# Side-chain choices for a nanobody against beta-hydroxyacyl-ACP dehydratase

The starting design is a 124-residue nanobody with no reliably predicted position on its target, a beta-hydroxyacyl-ACP dehydratase from Actinomycetes. All structures and outcomes here are computed, so they are plausible but untested by experiment.

Target sequence: MLEYADLTAILPHRHPILQVDRVLEVEPGRRIVATKAVTGTEPCFAGLAEGLPQSAYAYPAALIVESLGQAGAVLWLLSAQAGGETPEGTLVFGAARDFEFLGAAYPGDVLRHEVVVESLKPNSAVMRGETWVGERRIAVVGSMLAVARPDTELAAGPTG

Starting nanobody: EVQLVESGGGLVKPGGSLRLSCAASGFSIKVRPLAWFRQAPGKEREFVSAIRYSGKTKYADSVKGRFTISRDNAKNSLYLQMNSLRAEDTAVYYCAAKATIQNRGWGPENFDYWGQGTLVTVSS

Modelled complex:
């Protein structure tokens, strides 16, 4: 298990865009299970009108995918350390494809992200991810690409 | 509040052995790359050994086959077993940790947390 403090040593993201709270299981090079609690204090709920129905407080699909992608980034970053030679450069998340949105999450729900490595190369990985709330699968990302980029490209300014 | 504290240094004869320990407090070592450095009198601080989250290790050529780095995440501690010690191993030994795994360099400038050091003297 990795706690939030461990995640801050792995990912560059910080409040309010670090969107993984805990890693329950990780097998470098293979799979990760991570969680993100959805709360009523999320920035995406700021400034909403009064009197809205429950459906107005669904956690946005784009943020579910971002949170799932961050879980994939943790898996990739730890997998790169577990392999042979550590890849040169900074590891970044490239692209995500083949989205399915099957349900919603609301304040009080916990997103559970399950990401598996489908292809692993020295400088890249392809992963597949799913997000669950309890026993309901609410999102799928069929393909997530992670790549290593040279540090010289990143030295001119911050990434992200 | 973040501290690395080395121990286990001392005086030893050539060919002898010592085991250095580094206890971390105020942060977890679990995911961080960890390293030992050393500084002999009048010389620059030099890399000795490192260990990653994966358990993969790296050694300076001058210590390969004689020194072994290890970690114990449950004790939040890093170790260096030093065997077949030589006079040229005399130095202050430092424990170091990176704040993030994204920094890939192994020079002293790439480490964020440092201990105060422990003296190892190899003398006949």
């Amino acid at each position: 298990m990795l706690e939030y403090a461990d995640l801050t040593a792995i990912l560059p993201h910080r409040h309010p865009i670090l969107q993984v709270d805990r890693v329950l299981e990780v097998e470098p090079g293979r799979r990760i299970v991570a969680t993100k609690a959805v709360t009523g204090t999320e920035p995406c709920f700021a400034g909403l009108a009064e009197g809205l129905p429950q459906s107005a407080y669904a956690y946005p699909a784009a943020l579910i995918v971002e949170s799932l992608g961050q879980a994939g980034a943790v898996l990739w970053l730890l997998s790169a350390q577990a392999g042979g030679e550590t890849p040169e450069g900074t590891l970044v998340f490239g692209a995500a494809r083949d989205f399915e949105f099957l349900g919603a999450a609301y304040p009080g729900d916990v997103l559970r992200h399950e990401v598996v490595v489908e292809s692993l190369k020295p400088n890249s990985a392809v992963m597949r991810g799913e997000t669950w709330v309890g026993e309901r699968r609410i999102a799928v990302v069929g393909s997530m690409l992670a790549v290593a980029r040279p540090d010289t490209e990143l030295a001119a300014g911050p990434t992200g | 509040e973040v501290q690395l504290v080395e121990s286990g240094g001392g005086l030893v004869k050539p060919g002898g052995s010592l085991r250095l320990s580094c206890a971390a407090s105020g942060f977890s070592i679990k995911v961080r790359p960890l390293a030992w450095f050393r500084q002999a009198p009048g010389k620059e601080r030099e890399f000795v050994s490192a260990i990653r989250y994966s358990g993969k290790t790296k050694y300076a050529d001058s210590v390969k086959g004689r020194f072994t780095i290890s970690r114990d995440n449950a004790k939040n501690s890093l170790y260096l077993q030093m065997n077949s010690l030589r006079a040229e191993d005399t130095a202050v030994y430092y424990c170091a940790a990176k704040a993030t795994i994204q920094n890939r360099g192994w020079g002293p400038e790439n480490f964020d947390y440092w201990g105060q050091g422990t003296l190892v003297t190899v003398s006949s």

Numbering runs sequentially along each chain and follows no antibody scheme. Each variant is built on, and compared with, the best design so far, called the reference.

## Across the three binding loops

If Arg32Thr/Gln102Val is engineered into this binder, the target is predicted to find it a looser partner. The pair removes a positive charge from CDR1 and an amide from CDR3. Neither design settles convincingly on the target, so contacts cannot explain the loss.

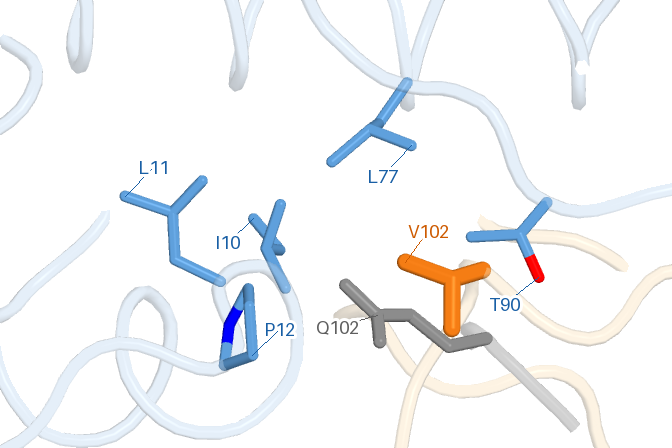
Gln102Val near target Ile10, Leu11, Pro12, Leu77 and Thr90, with the old side chain gray, the new one orange and target residues blue. Dashes in these pictures mark polar contacts in a single prediction; the text follows the consensus of the predictions, so the two can differ.

Looking at Asn103Asp, the predicted binding verdict is neutral. This CDR3 change adds a negative charge with almost no change in shape, and the binder's placement remains uncertain.

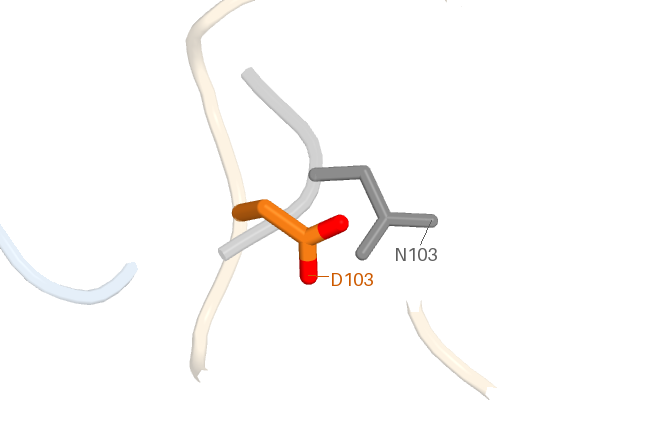
A close-up of the binder's Asn103Asp change.

The Tyr53Lys change seems to hurt predicted binding. CDR2 trades an aromatic ring for a flexible, charged chain. That could cost packing surface, although there is no dependable complex in which to check. The starting design remains the reference.

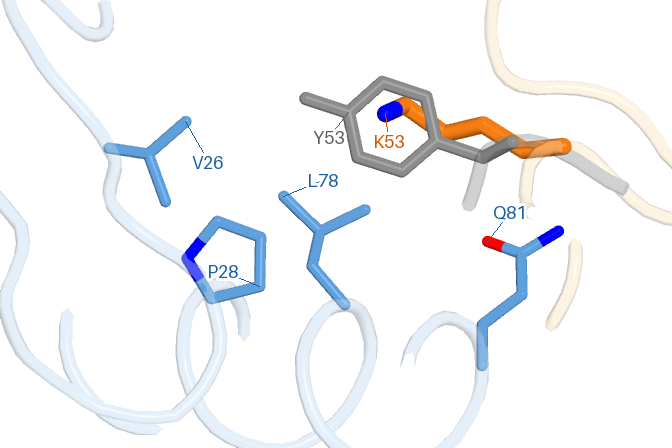
Tyr53Lys beside target Val26, Pro28, Leu78 and Gln81.

## Around target Ile10, Leu77 and the N-terminus

Relative to the reference, Ile101Leu greatly strengthens the modelled association. The nanobody now takes a defined position, with Leu101 of CDR3 lying against target Ile10 and Leu77 and its backbone hydrogen bonding to target Gln81. One residue thus bridges two helices.

Leucine and isoleucine are the same size and similarly hydrophobic, but isoleucine branches right beside the backbone. Moving the branch one carbon outward probably lets the side chain pack while the main chain keeps a good hydrogen-bonding geometry. This variant becomes the reference.

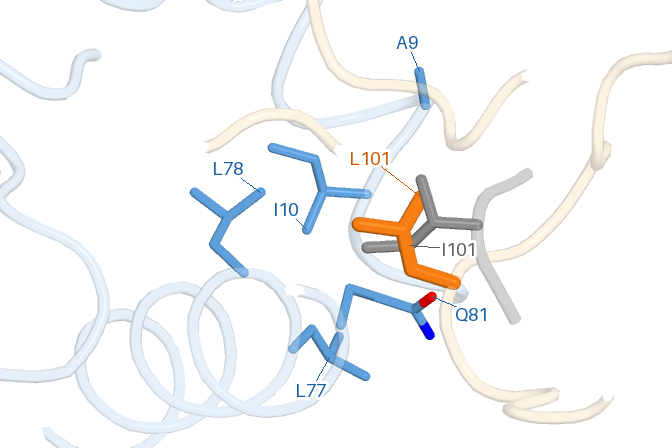
Ile101Leu among target Ala9, Ile10, Leu77, Leu78 and Gln81.

Here's what Lys30Trp does to this binder: it sharply lowers predicted affinity. Lys30 in CDR1 forms a salt bridge with target Asp6, hydrogen bonds to the backbone of Met1 and rests on Leu2. With tryptophan, the complex is no longer well defined. A bulky neutral ring cannot replace the charge pair, which likely helps hold CDR1 at the target's N-terminus.

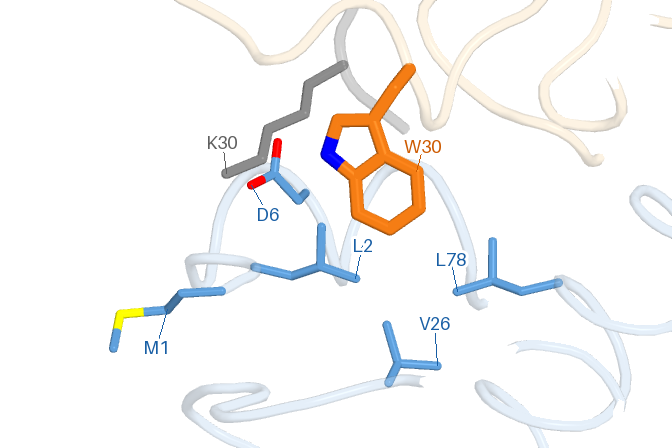
Lys30Trp with target Met1, Leu2, Asp6, Val26 and Leu78.

With Leu101Ile/Gln102Asn built in, the target is expected to find the binder a much looser partner. Ile101 still meets target Ile10 and Leu77 and lies against Gln81, but its backbone bonds to Ala9 instead of Gln81. Gln102 pairs backbone to backbone with target Leu91, whereas Asn102 holds no lasting contact. Packing also disappears at binder Pro33, Ser54 and Arg104. The whole binder may have shifted, and the blame cannot be divided between the two changes.

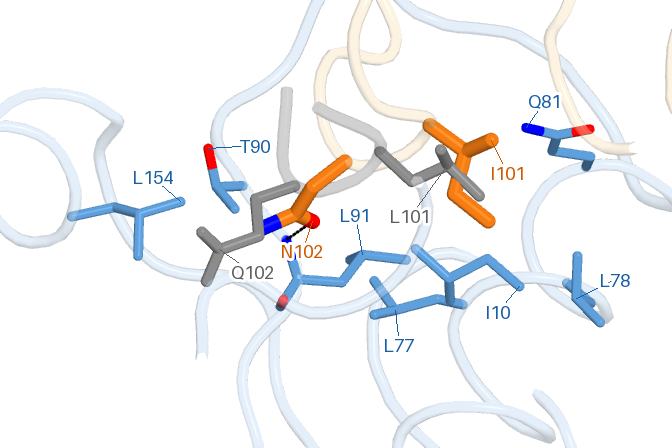
Leu101Ile/Gln102Asn near target Ile10, Leu77, Gln81, Thr90 and Leu91.

Looking at Val31Phe/Ser54Val, the computed verdict is unfavorable. Phe31 keeps valine's contacts with target Leu2, Asp6 and Ile10 and adds Ala9. Val54 gives up serine's contact with target Pro28 and only grazes Gln81 and Ala82.

CDR3 picks up contacts with target Leu91 and Pro87, but binder Lys30 loses its bond to Met1, and binder Pro33 and Arg52 stop packing against Gln81. Larger side chains may be buying local contact at their neighbors' expense.

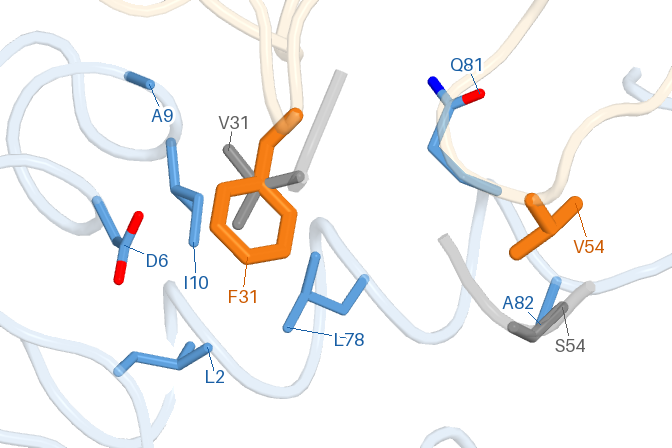
Val31Phe/Ser54Val with target Leu2, Asp6, Ala9, Ile10, Gln81 and Ala82.

The Lys98Leu change seems to hurt badly in the prediction. Lys98 in CDR3 only brushes target Gln81, yet with leucine the binder has no clear placement. Such a faint contact does not explain the result; perhaps the lysine supports the shape of the loop.

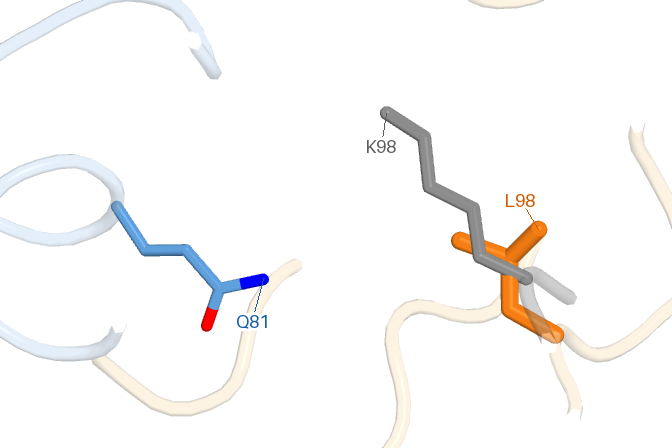
Lys98Leu next to target Gln81.

Relative to the reference, Arg32Leu/Leu101Ile greatly weakens the predicted association. Arg32 makes only glancing contact with target Ala9, while Leu101 engages Ile10, Leu77 and Gln81. Replacing both leaves the binding position unresolved. Isoleucine at 101 is the natural suspect, given that the starting design behaves similarly, but Arg32Leu may contribute.

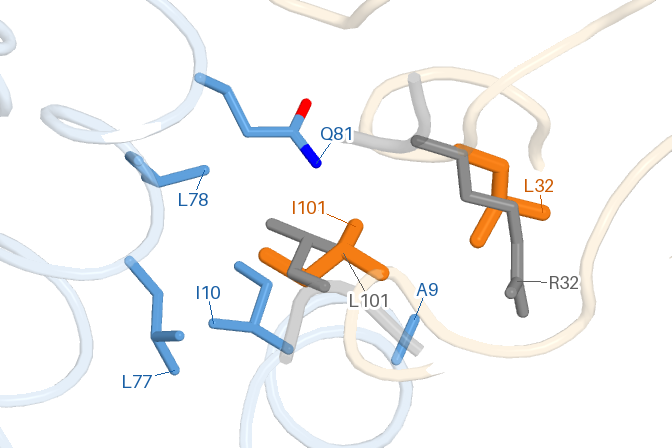
Arg32Leu/Leu101Ile near target Ala9, Ile10, Leu77, Leu78 and Gln81.

## Target Gln81 and the loop beyond it

Here's what Asn103Tyr/Gly105Tyr does: it lowers modelled affinity by a wide margin. In the reference, Asn103 skims target Gln81, Gly89 and Thr90, and Gly105 has no stable partner. With two tyrosines, no trustworthy complex emerges. The rings may crowd this stretch of CDR3, though neither is tested alone.

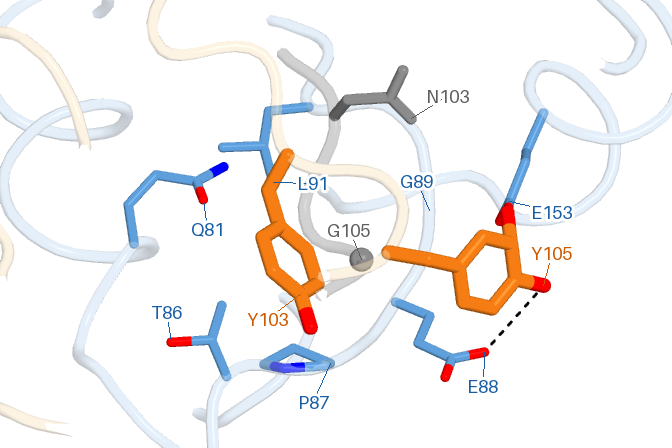
Asn103Tyr/Gly105Tyr alongside target Gln81, Thr86 through Gly89, Leu91 and Glu153.

If Arg52Leu goes into the binder, the target is predicted to find it an essentially unchanged partner. Arg52 in CDR2 lies against target Gln81 and hydrogen bonds to its backbone. Leucine loses that bond but covers both Gln81 and Ala82, and contacts with target Ala9, Pro87 and Leu91 appear elsewhere. The gains and the loss apparently cancel, and the change is not kept.

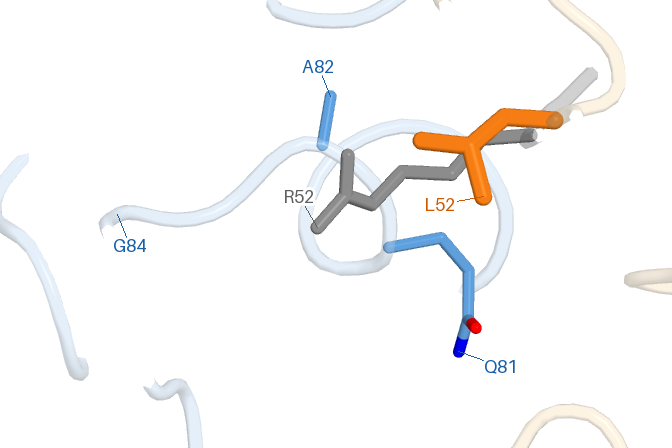
Arg52Leu facing target Gln81, Ala82 and Gly84.

For Arg52Asn, the predicted binding verdict is favorable. Asn52 itself sits only lightly against target Gln81, Ala82 and Gly83. Its neighbor Tyr53, however, leaves target Val26 to pack against Gln81 and hydrogen bond to the backbone of Leu78. Binder Val31 exchanges target Asp6 for Ala9, and Pro33 loses its contact with Gln81.

Since leucine brings no gain, shortening the arginine seems insufficient. A small polar residue may be what lets Tyr53 settle onto the helix. Asn52 joins Leu101 in the reference.

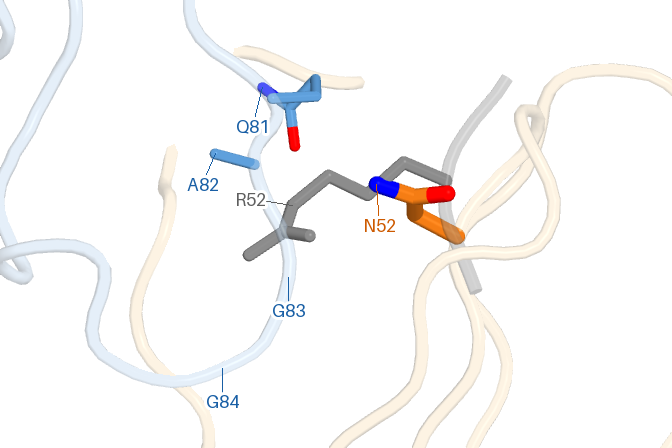
Arg52Asn facing target Gln81, Ala82, Gly83 and Gly84.

The Lys58Asn/Gly105Asn pair seems to help computed binding. Position 58 goes from a marginal contact with target Gly84 to no persistent one. Where Gly105 hardly reaches the target loop, Asn105 rests against Glu88 and hydrogen bonds to Asp151 and the backbone of Gly89. The backbone of binder Trp106 also gains a bond to Glu88.

A compact amide can both donate and accept hydrogen bonds, which suits this acidic patch with exposed backbone. The contacts point to position 105, although this variant alone cannot assign credit. Both changes are carried forward.

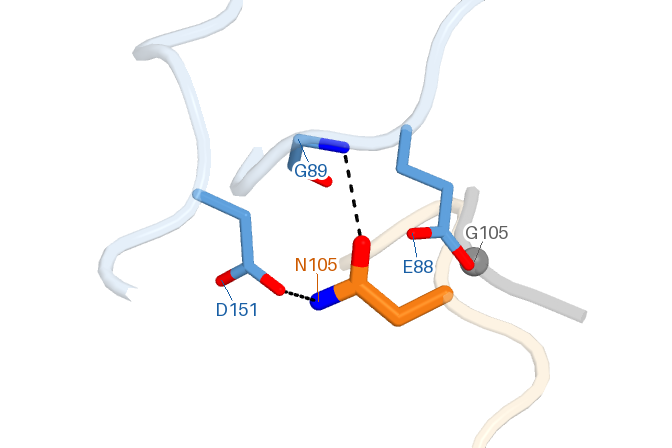
Gly105Asn with target Glu88, Gly89 and Asp151.

## Along the CDR3 contact surface

Relative to the reference, Arg104His/Trp106Leu severely weakens the modelled association. Arg104 hydrogen bonds to target Asn123 and to the backbones of Ala80, Pro87 and Pro122, while packing against Ala80, Thr86 and Leu91. Histidine keeps the packing, the Pro87 bond and a main-chain pairing with Gly89, but loses the other bonds. It probably lacks the reach and the multiple donors of arginine.

Leu106 also loses the backbone bond that Trp106 makes to target Glu88, and binder Leu101 loses its bond to Gln81. New contacts at binder Ser54 and Gln102 do not compensate. Either change, or both, could be responsible.

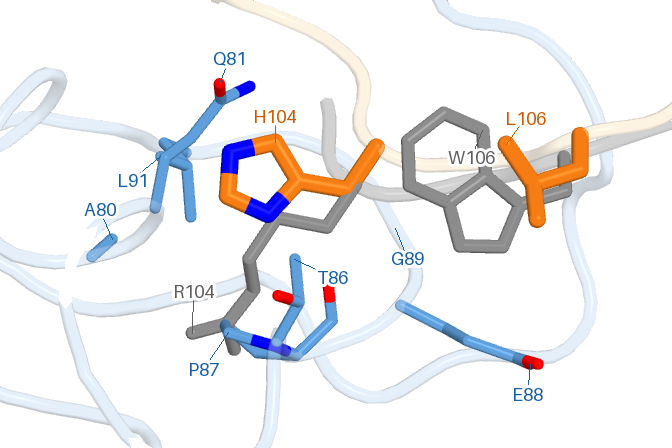
Arg104His/Trp106Leu near target Ala80, Gln81, Thr86 through Gly89 and Leu91.

Here's what Gln102Tyr does to the binder: it lowers expected affinity. The backbone pairing with target Leu91 survives, but glutamine's contact with Pro12 does not. Binder Val31 and Arg32 come away from target Ala9, and Tyr53 loses its bond to Leu78, despite added packing at binder positions 30, 52 and 54. The ring may be nudging the other loops into a poorer fit.

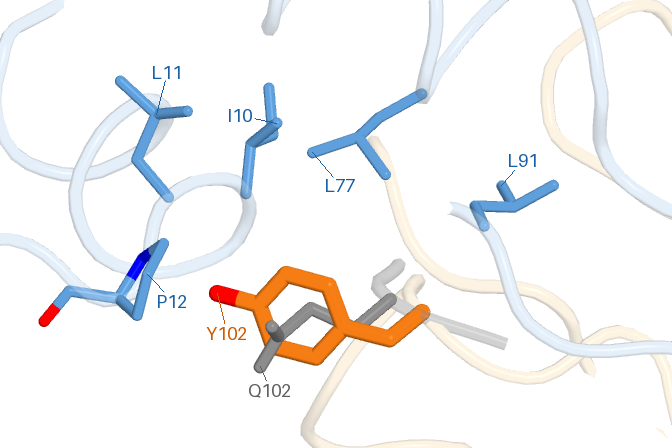
Gln102Tyr among target Ile10, Leu11, Pro12, Leu77 and Leu91.

If Leu101Ile/Asn105Gly is introduced, the target is predicted to find the binder a far looser partner. Ile101 touches the same target residues as leucine, namely Ile10, Leu77 and Gln81, but its backbone no longer bonds to Ile10 or Gln81. Gly105 has no steady contact, and binder Val31, Thr100 and Arg104 all lose interactions too. The missing bonds at 101 again suggest that branching affects how the main chain sits.

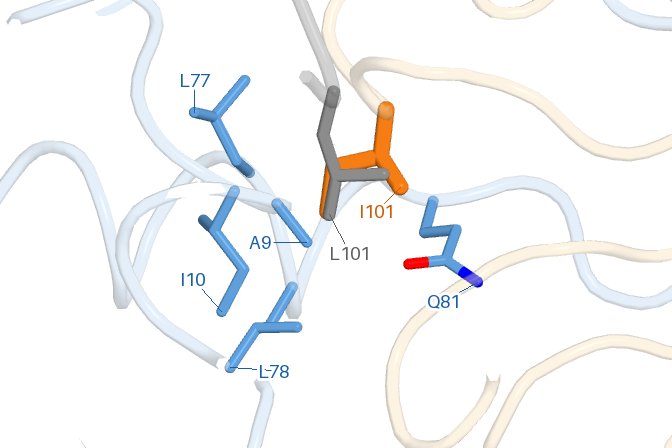
Leu101Ile among target Ala9, Ile10, Leu77, Leu78 and Gln81.

Looking at Asn105Gly alone, the computed verdict is unfavorable. Glycine merely skirts target Pro87 and Glu88, and the bonds to Gly89 and Asp151 disappear. So do those from binder Arg104 to target Ala80 and from Trp106 to Glu88, and new contacts with target Asp6 and Thr90 fail to make up for them. This isolates a contribution from Asn105, and the larger drop in the previous variant implies a separate cost for Ile101. The reference stands.

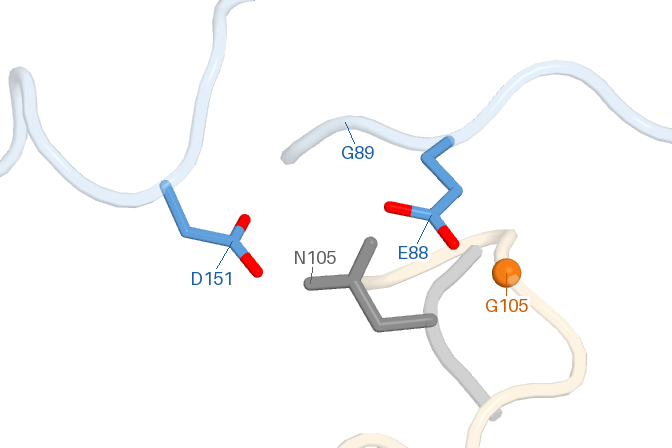
Asn105Gly with target Glu88, Gly89 and Asp151.

## The whole interface

The best design overall carries Arg52Asn/Lys58Asn/Ile101Leu/Gly105Asn. It has a confidently modelled interface and is predicted to bind far better than the start.

Final nanobody: EVQLVESGGGLVKPGGSLRLSCAASGFSIKVRPLAWFRQAPGKEREFVSAINYSGKTNYADSVKGRFTISRDNAKNSLYLQMNSLRAEDTAVYYCAAKATLQNRNWGPENFDYWGQGTLVTVSS

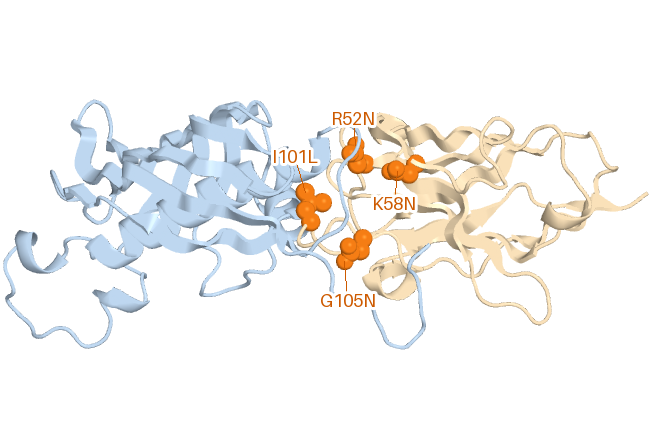
The final complex, with the target pale blue, the binder pale orange and side chains that differ from the start as orange spheres.

The predictions favor a binder whose CDR3 combines hydrophobic packing with extensive backbone hydrogen bonding. Position 101 wants leucine against target Ile10, Leu77 and Gln81. Position 105 does best with asparagine, which reaches target Gly89 and Asp151. Between them, Gln102 fits against target Pro12, and Arg104 ties several target segments together, though its own contribution is not isolated.

In the other loops, the predictions favor lysine at 30 opposite target Asp6, a small polar residue at 52, and tyrosine at 53 against target Pro28, Leu78 and Gln81. In the final complex, Asn52 also bonds to the backbone of Gln81. Binder Lys98 is worth keeping despite its scant contact, while Asn58 has no demonstrated benefit of its own.

The predictions disfavor isoleucine at 101, glycine at 105, lysine at 53 and leucine at 98. They also argue against adding aromatic bulk simply to gain surface, since every variant with a new large ring at 30, 31, 102, 103 or 105 fares worse, whether that change comes alone or with another.